The target was a UPF0223 family protein from Bacillaceae.

Target sequence: MSDQVYFPISQNWSTEEVIDVVQFFEVVHQAYMKGASREEIMSAYRAFQQVVPSKSEEKQHFKEYEKQSGEIPFYVVRNAKQAKAGAIIRMN

Starting antibody Fv, numbered sequentially along each chain: VH: QVQLVQSGAEVKKPGSSVKVSCKASGGTGSSVLYSWVRQAPGQGLEWMGGIVAIFDIVNYAQKFQGRVTITADESTSTAYMELSSLRSEDTAVYYCARRGGKSLLTKTFNEVWGQGTLVTVSS VL: AIRMTQSPSSVSASVGDRVTITCRASQGIIYRLAWYQQKPGRAPKLLISTASGRQSGVPSRFSGGGSGRGFTLTISSLQLEDFATYYCQQYYSKESTFGQGTKVEIK

Folding the sequences together gives this model.
Amino acid sequence: MSDQVYFPISQNWSTEEVIDVVQFFEVVHQAYMKGASREEIMSAYRAFQQVVPSKSEEKQHFKEYEKQSGEIPFYVVRNAKQAKAGAIIRMN
Amino acid sequence: QVQLVQSGAEVKKPGSSVKVSCKASGGTGSSVLYSWVRQAPGQGLEWMGGIVAIFDIVNYAQKFQGRVTITADESTSTAYMELSSLRSEDTAVYYCARRGGKSLLTKTFNEVWGQGTLVTVSS
Amino acid sequence: AIRMTQSPSSVSASVGDRVTITCRASQGIIYRLAWYQQKPGRAPKLLISTASGRQSGVPSRFSGGGSGRGFTLTISSLQLEDFATYYCQQYYSKESTFGQGTKVEIK
Repeated sequence: MSDQVYFPISQNWSTEEVIDVVQFFEVVHQAYMKGASREEIMSAYRAFQQVVPSKSEEKQHFKEYEKQSGEIPFYVVRNAKQAKAGAIIRMN
Repeated sequence: QVQLVQSGAEVKKPGSSVKVSCKASGGTGSSVLYSWVRQAPGQGLEWMGGIVAIFDIVNYAQKFQGRVTITADESTSTAYMELSSLRSEDTAVYYCARRGGKSLLTKTFNEVWGQGTLVTVSS
Repeated sequence: AIRMTQSPSSVSASVGDRVTITCRASQGIIYRLAWYQQKPGRAPKLLISTASGRQSGVPSRFSGGGSGRGFTLTISSLQLEDFATYYCQQYYSKESTFGQGTKVEIK
């Protein structure tokens, strides 16, 4: 097993949908590591929303990711939404 | 830059099985999608299935359900496609494709294709 | 499975012509659609993803459009290297499917 953060996934998703969801959580992790641009975060979040359009389901997946990682996807997305174009979001 | 090298051409008898390998080199990544697509002589592209290797999530085209098995070995960066109960209609070039993920800024895929493997089924 | 229907099946065109290929899905796929180019004896090459997202290195004369069930690939000024077969692919459902292909050939 690699050193990568373990991601919550659903067996109901297509292989393409799994990739989109994983990419979002990888960007969240990147924001906690070296930082991620606002544009990267928002692009990944929009792709995630296409797979998980329900806000209640989104909260469930965010909570599960937080339990496994200690990282909070909600704050990463919020900070990106509030940032200027081109900003780098870095969580400390 | 990722390159995919597939196993060599095979000649098979009806009723047998074939297992094609697809080895990735030059790239790394935690989550990759391997897809298998075949093309019979003079025909179009036919999607067979795909696997997200790290999670062992596999989807198959209904046409091949029960005859195809797609697997991956992350330690060797190799995907496999096995097709059983071969018939002459299975004569085709079998391609693998690897997709790492979208470029987030351009929404473009990082997708590469293998060179193809000709499988000929004849009596 | 979602059926993808391309039209036309073939087109004869000259260098400089504008060529439009359509792809219709048997049900809505939002924008989970890709376009591929394939030349004889070669693996397919991804041109467009997400209905309109042109891949790195793909000339700007290639553009994709549409959503839902109806999609187009347009080549605004056909070049010699563009004579090939083009395929659409939906990747919305668990079972991905290709259109039957459109051959673009020299007039």

All structures and binding outcomes here are computed predictions, and none comes from an assay.

## Candidate 1: heavy S30E

Upon heavy S30E, the complex was predicted to form about as readily as before. The CDR-H1 serine had hydrogen-bonded to target Q4 and E26, whereas glutamate made no lasting contact. Those bonds apparently contributed little, and the starting design remained the running best.

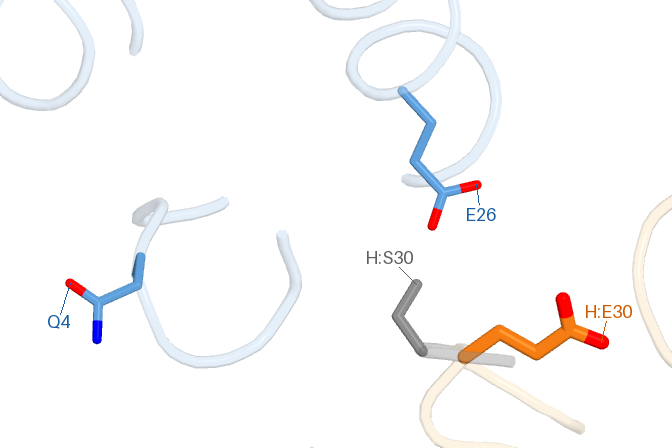
Heavy S30E by target Q4 and E26, with the old side chain gray, the new one orange and target residues blue. Dashes in these pictures mark polar contacts in a single prediction; the description keeps to bonds found in a majority of the models.

## Candidate 2: light K94T

Light K94T seemed to hurt predicted binding and was dropped. In CDR-L3, lysine had hydrogen-bonded to the backbone of target Q11 and rested against N12 and S14. Threonine may have been too short to reach this loop, but the mutant could not be placed reliably on the target, leaving its contacts unknown.

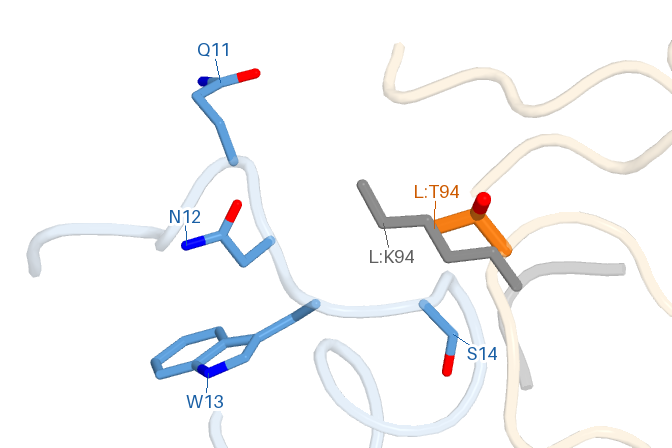
Light K94T beside target Q11, N12, W13 and S14.

## Candidate 3: heavy L33F

Heavy L33F appeared unfavorable to modelled binding and was set aside. The CDR-H1 leucine had fitted against T15, E16 and I19 on a target helix. A rigid phenyl ring may have crowded that spot, although there was no trustworthy model of the complex to confirm it.

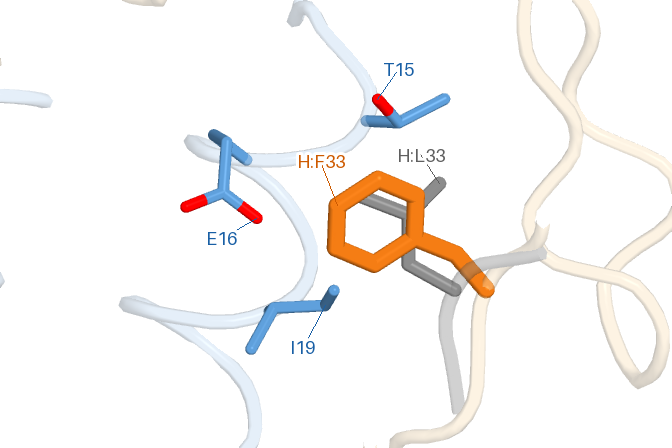
Heavy L33F with target T15, E16 and I19.

## Candidate 4: heavy S30R and S31I

Heavy S30R with S31I placed above the running best in predicted binding, and both were carried forward. Arginine replaced the serine's hydrogen bonds with a salt bridge to target E26. Isoleucine kept the contact with target V22 and extended to E26, while light K94 gained contact with target W13. Either charge pairing or added nonpolar surface could have helped.

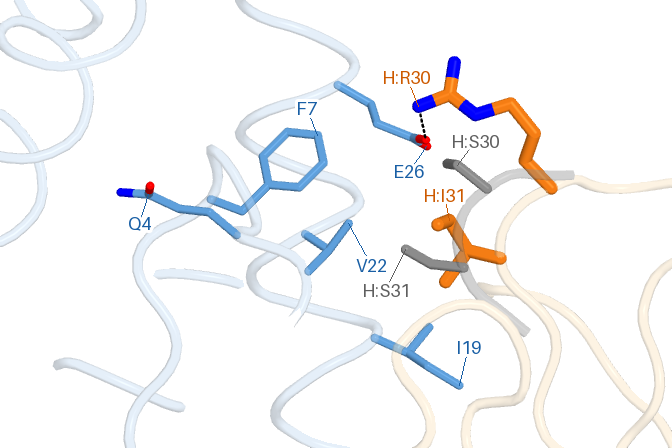
Heavy S30R and S31I near target Q4, V22 and E26.

## Candidate 5: heavy S103N

Predicted binding after heavy S103N was better than that of the running best, so it was kept. Neither side chain at this CDR-H3 position held a steady target contact. Elsewhere, heavy K107 moved away from the like-charged target R46, while heavy L33 lost contact with target E16 and light Y31 lost its packing on target Q50. Reduced repulsion was possible, but the contacts gave no clear explanation.

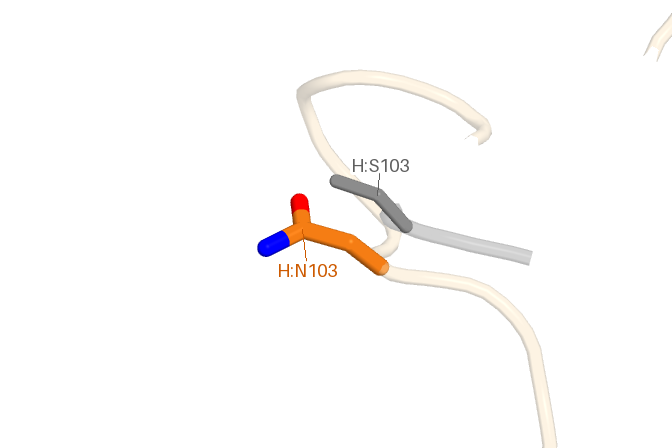
Heavy S103N, with no target residue close enough to show.

## Candidate 6: light G53A

Upon light G53A, the modelled complex formed more readily, and this became the running best. Neither glycine nor alanine at this CDR-L2 position engaged the target consistently. Alanine restricts backbone motion and might have steadied the loop, but contacts did not account for the gain.

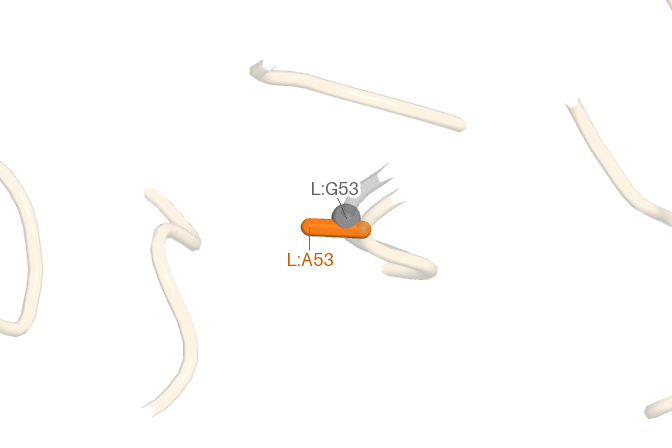
Light G53A, with no target residue within drawing range.

## Candidate 7: heavy K107G, heavy N110K and light R32K

Heavy K107G, heavy N110K and light R32K together seemed to help predicted binding, and all were retained. In CDR-H3, K107 had again been near target R46, and glycine removed that like-charge pairing along with a hydrogen bond to target S43. Heavy position 110 stayed off the interface.

In CDR-L1, K32 preserved the salt bridge to target D20 and exchanged a hydrogen bond to Q50 for packing against E16. Heavy F55 also reached target F7, and light I30 reached target Q50. Charge relief was a plausible contributor, but no mutation was tested separately.

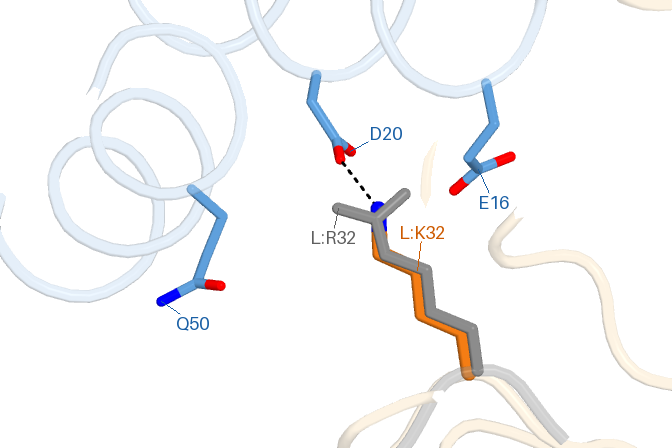
Light R32K among target E16, D20 and Q50.

## Candidate 8: heavy V52I

Heavy V52I appeared inconsequential for predicted binding and was not adopted. The CDR-H2 valine lay against target T15 and I19, and isoleucine added V18. The site evidently had room for another methylene without benefiting from it.

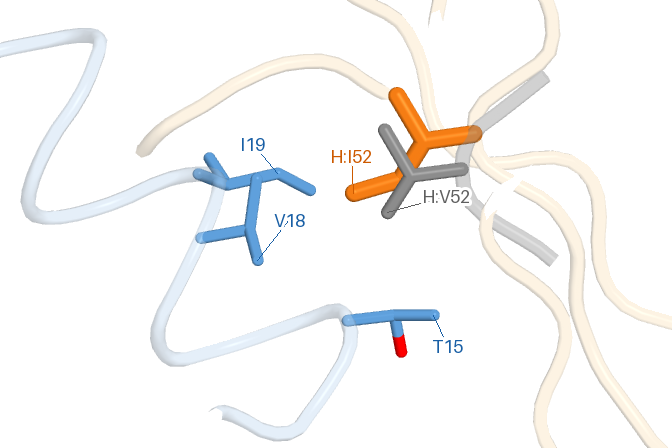
Heavy V52I against target T15, V18 and I19.

## Candidate 9: heavy N59Q and L105R

Heavy N59Q with L105R fell below the running best in computed binding, and both were discarded. In CDR-H2, the longer glutamine still touched target S14 and T15 but lost asparagine's hydrogen bond to the T15 backbone. In CDR-H3, arginine formed a salt bridge with target E40 but gave up leucine's packing on E39. Either loss might have outweighed the new charge pair.

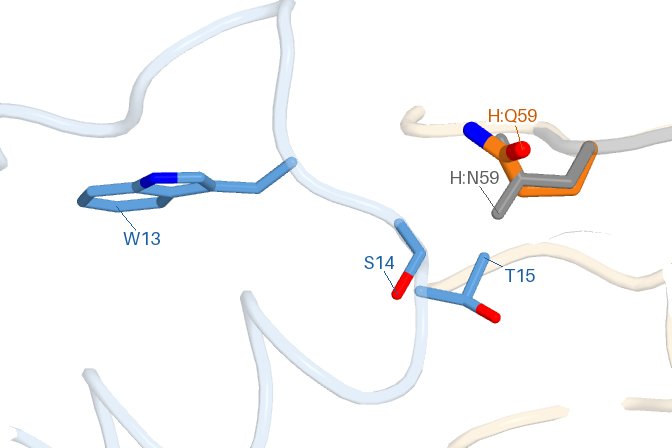
Heavy N59Q next to target W13, S14 and T15.

## Candidate 10: heavy R30E

Modelled binding after heavy R30E was on par with the running best, which kept its arginine. By then R30 no longer paired with target E26 and only grazed F7, and glutamate found no stable partner. Tolerance of this charge reversal hinted that heavy I31 had mattered more in candidate 4, though the surrounding design had since changed.

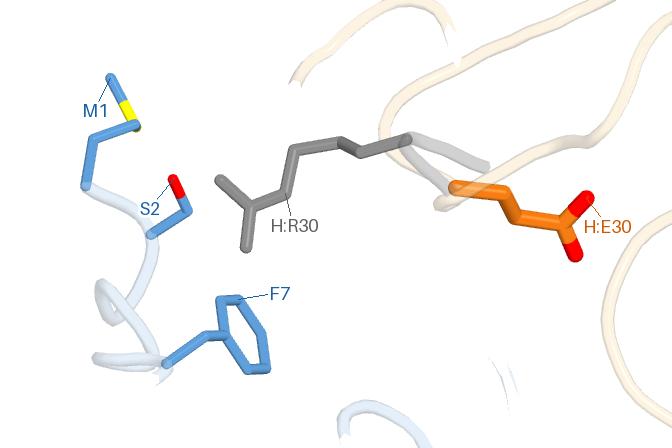
Heavy R30E near target M1, S2 and F7.

## Candidate 11: heavy R30F and I57L

Upon heavy R30F and I57L, the complex was expected to form about as readily, and neither was kept. Phenylalanine settled against target V22, and the CDR-H2 leucine added T15 to the existing V18 contact. Heavy I31 also reached target I19, and heavy L104 reached target V27. Broader nonpolar contact brought no evident advantage.

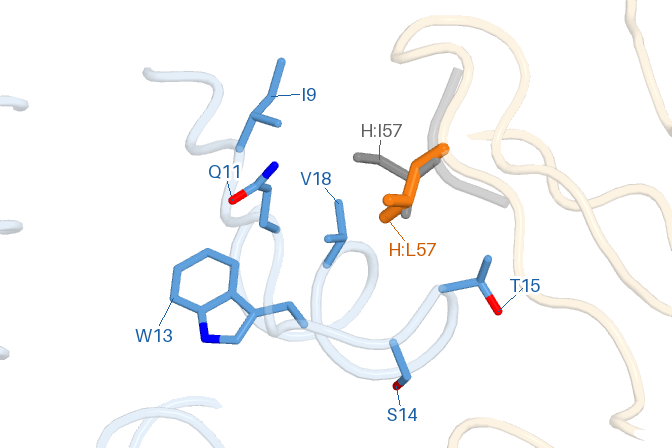
Heavy I57L by target I9, T15 and V18.

## Candidate 12: heavy F55Y

Heavy F55Y seemed not to matter for predicted binding, so phenylalanine stayed. This CDR-H2 ring had covered a hydrophobic patch formed by target F7, I9, V18 and V22. Tyrosine retained all but F7, and heavy I31 gained target I19. The hydroxyl appeared to be tolerated without finding a hydrogen-bond partner on the target.

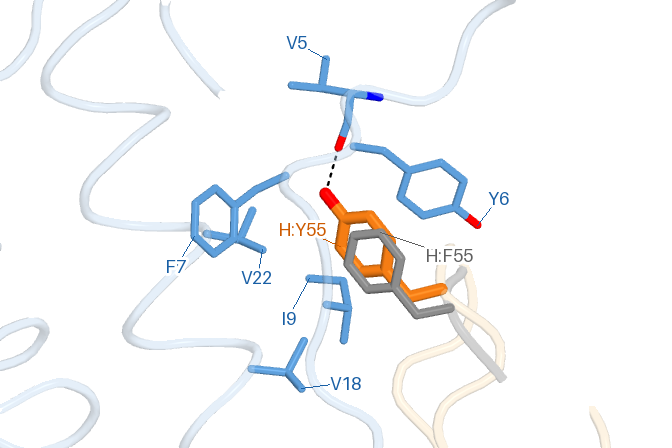
Heavy F55Y over target F7, I9, V18 and V22.

## Candidate 13: heavy G101H and L104S

Heavy G101H with L104S, both in CDR-H3, appeared strongly unfavorable to predicted binding and was rejected. Leucine had nestled among target Q23, E40, S43 and A44. Serine kept the backbone hydrogen bond to S43 and added a bond to the E40 backbone, but lost that packing. Glycine had skimmed target I19 and Q23, whereas histidine only brushed E26.

Heavy K102 gained a salt bridge to target D20 and heavy V52 touched target V18, while light I30 left target Q50. Losing the leucine's nonpolar bulk was a plausible cause, though histidine could also have disturbed the loop.

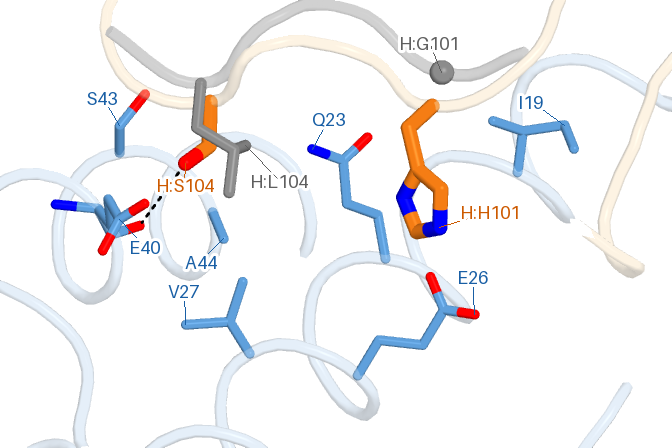
Heavy G101H and L104S with target Q23, E26, E40, S43 and A44.

## Candidate 14: heavy R30Y and G101I

Heavy R30Y with G101I placed below the running best in modelled binding and was not carried forward. Tyrosine hydrogen-bonded to target E26 and isoleucine leaned on Q23, so the added contacts did not explain the decline. Since heavy position 30 had tolerated varied side chains, suspicion fell on replacing G101, whose small size or flexibility may have suited CDR-H3.

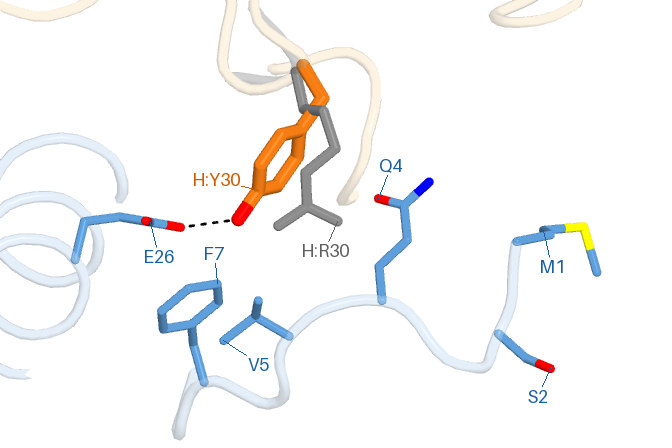
Heavy R30Y near target Q4, F7 and E26.

## Candidate 15: heavy F55G

Predicted binding after heavy F55G was on par with the running best, which stayed unchanged. Removing the ring left only a glancing contact with target I9, and light I30 lost target Q50. Meanwhile, heavy I31 spread onto target I19, Q23 and E26. Either that compensated, or the ring had contributed less than its contacts suggested.

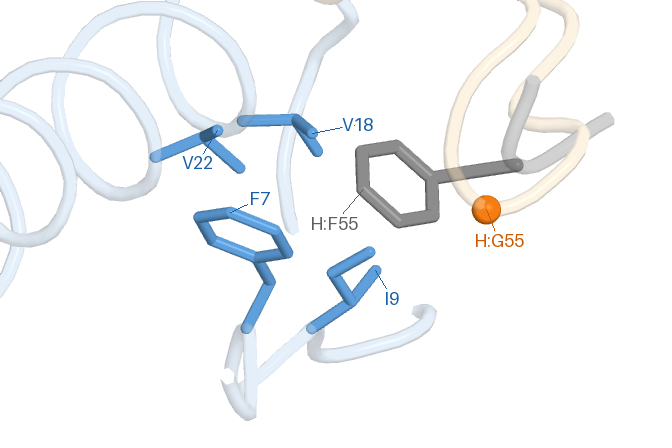
Heavy F55G opposite target F7, I9, V18 and V22.

## Candidate 16: heavy L105F

Upon heavy L105F, the complex was predicted to form less readily, and leucine was retained. Leucine had lain against target E39 and E40, but phenylalanine, like arginine earlier, touched only E40. Leucine's branched shape may have fitted the nonpolar stems of these glutamates better.

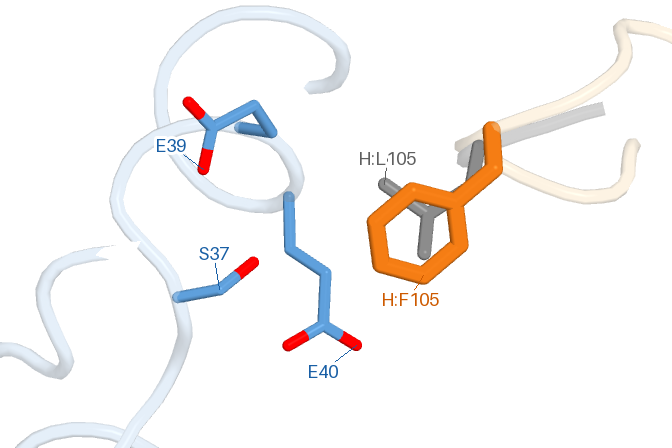
Heavy L105F beside target S37, E39 and E40.

## The final design and the target's preferences

Candidate 7 was the overall best, with far better predicted binding than the start and a confidently modelled interface. It carried heavy S30R, S31I, S103N, K107G and N110K, plus light R32K and G53A.

Final sequence: VH: QVQLVQSGAEVKKPGSSVKVSCKASGGTGRIVLYSWVRQAPGQGLEWMGGIVAIFDIVNYAQKFQGRVTITADESTSTAYMELSSLRSEDTAVYYCARRGGKNLLTGTFKEVWGQGTLVTVSS VL: AIRMTQSPSSVSASVGDRVTITCRASQGIIYKLAWYQQKPGRAPKLLISTASARQSGVPSRFSGGGSGRGFTLTISSLQLEDFATYYCQQYYSKESTFGQGTKVEIK

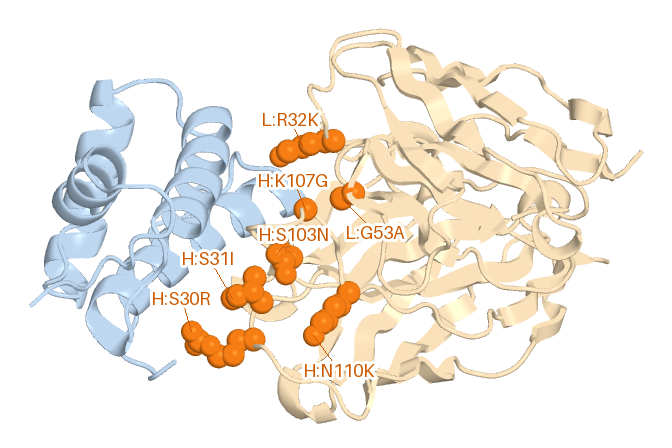
The final complex, with the target pale blue, the binder pale orange and side chains that differ from the start as orange spheres.

The predictions favored aliphatic side chains along the target helix bearing T15, V18, I19 and V22: leucine at heavy 33, valine or isoleucine at heavy 52, and probably isoleucine at heavy 31. They also favored leucines at heavy 104 and 105 against the target's E39 to A44 stretch, although L104 was never changed alone.

Among polar contacts, they favored light K94 at the target's Q11 to S14 loop and, less certainly, heavy N59 at the T15 backbone. Target E16 and D20 were paired with heavy R99 and light K32, though the need for those positive charges went untested. Heavy 30 and 55 tolerated very different residues.

The modelling argued against phenylalanine at heavy 33 or 105 and threonine at light 94. More tentatively, it argued against bulk at heavy 101, a small polar residue at heavy 104, and positive charge near target R46.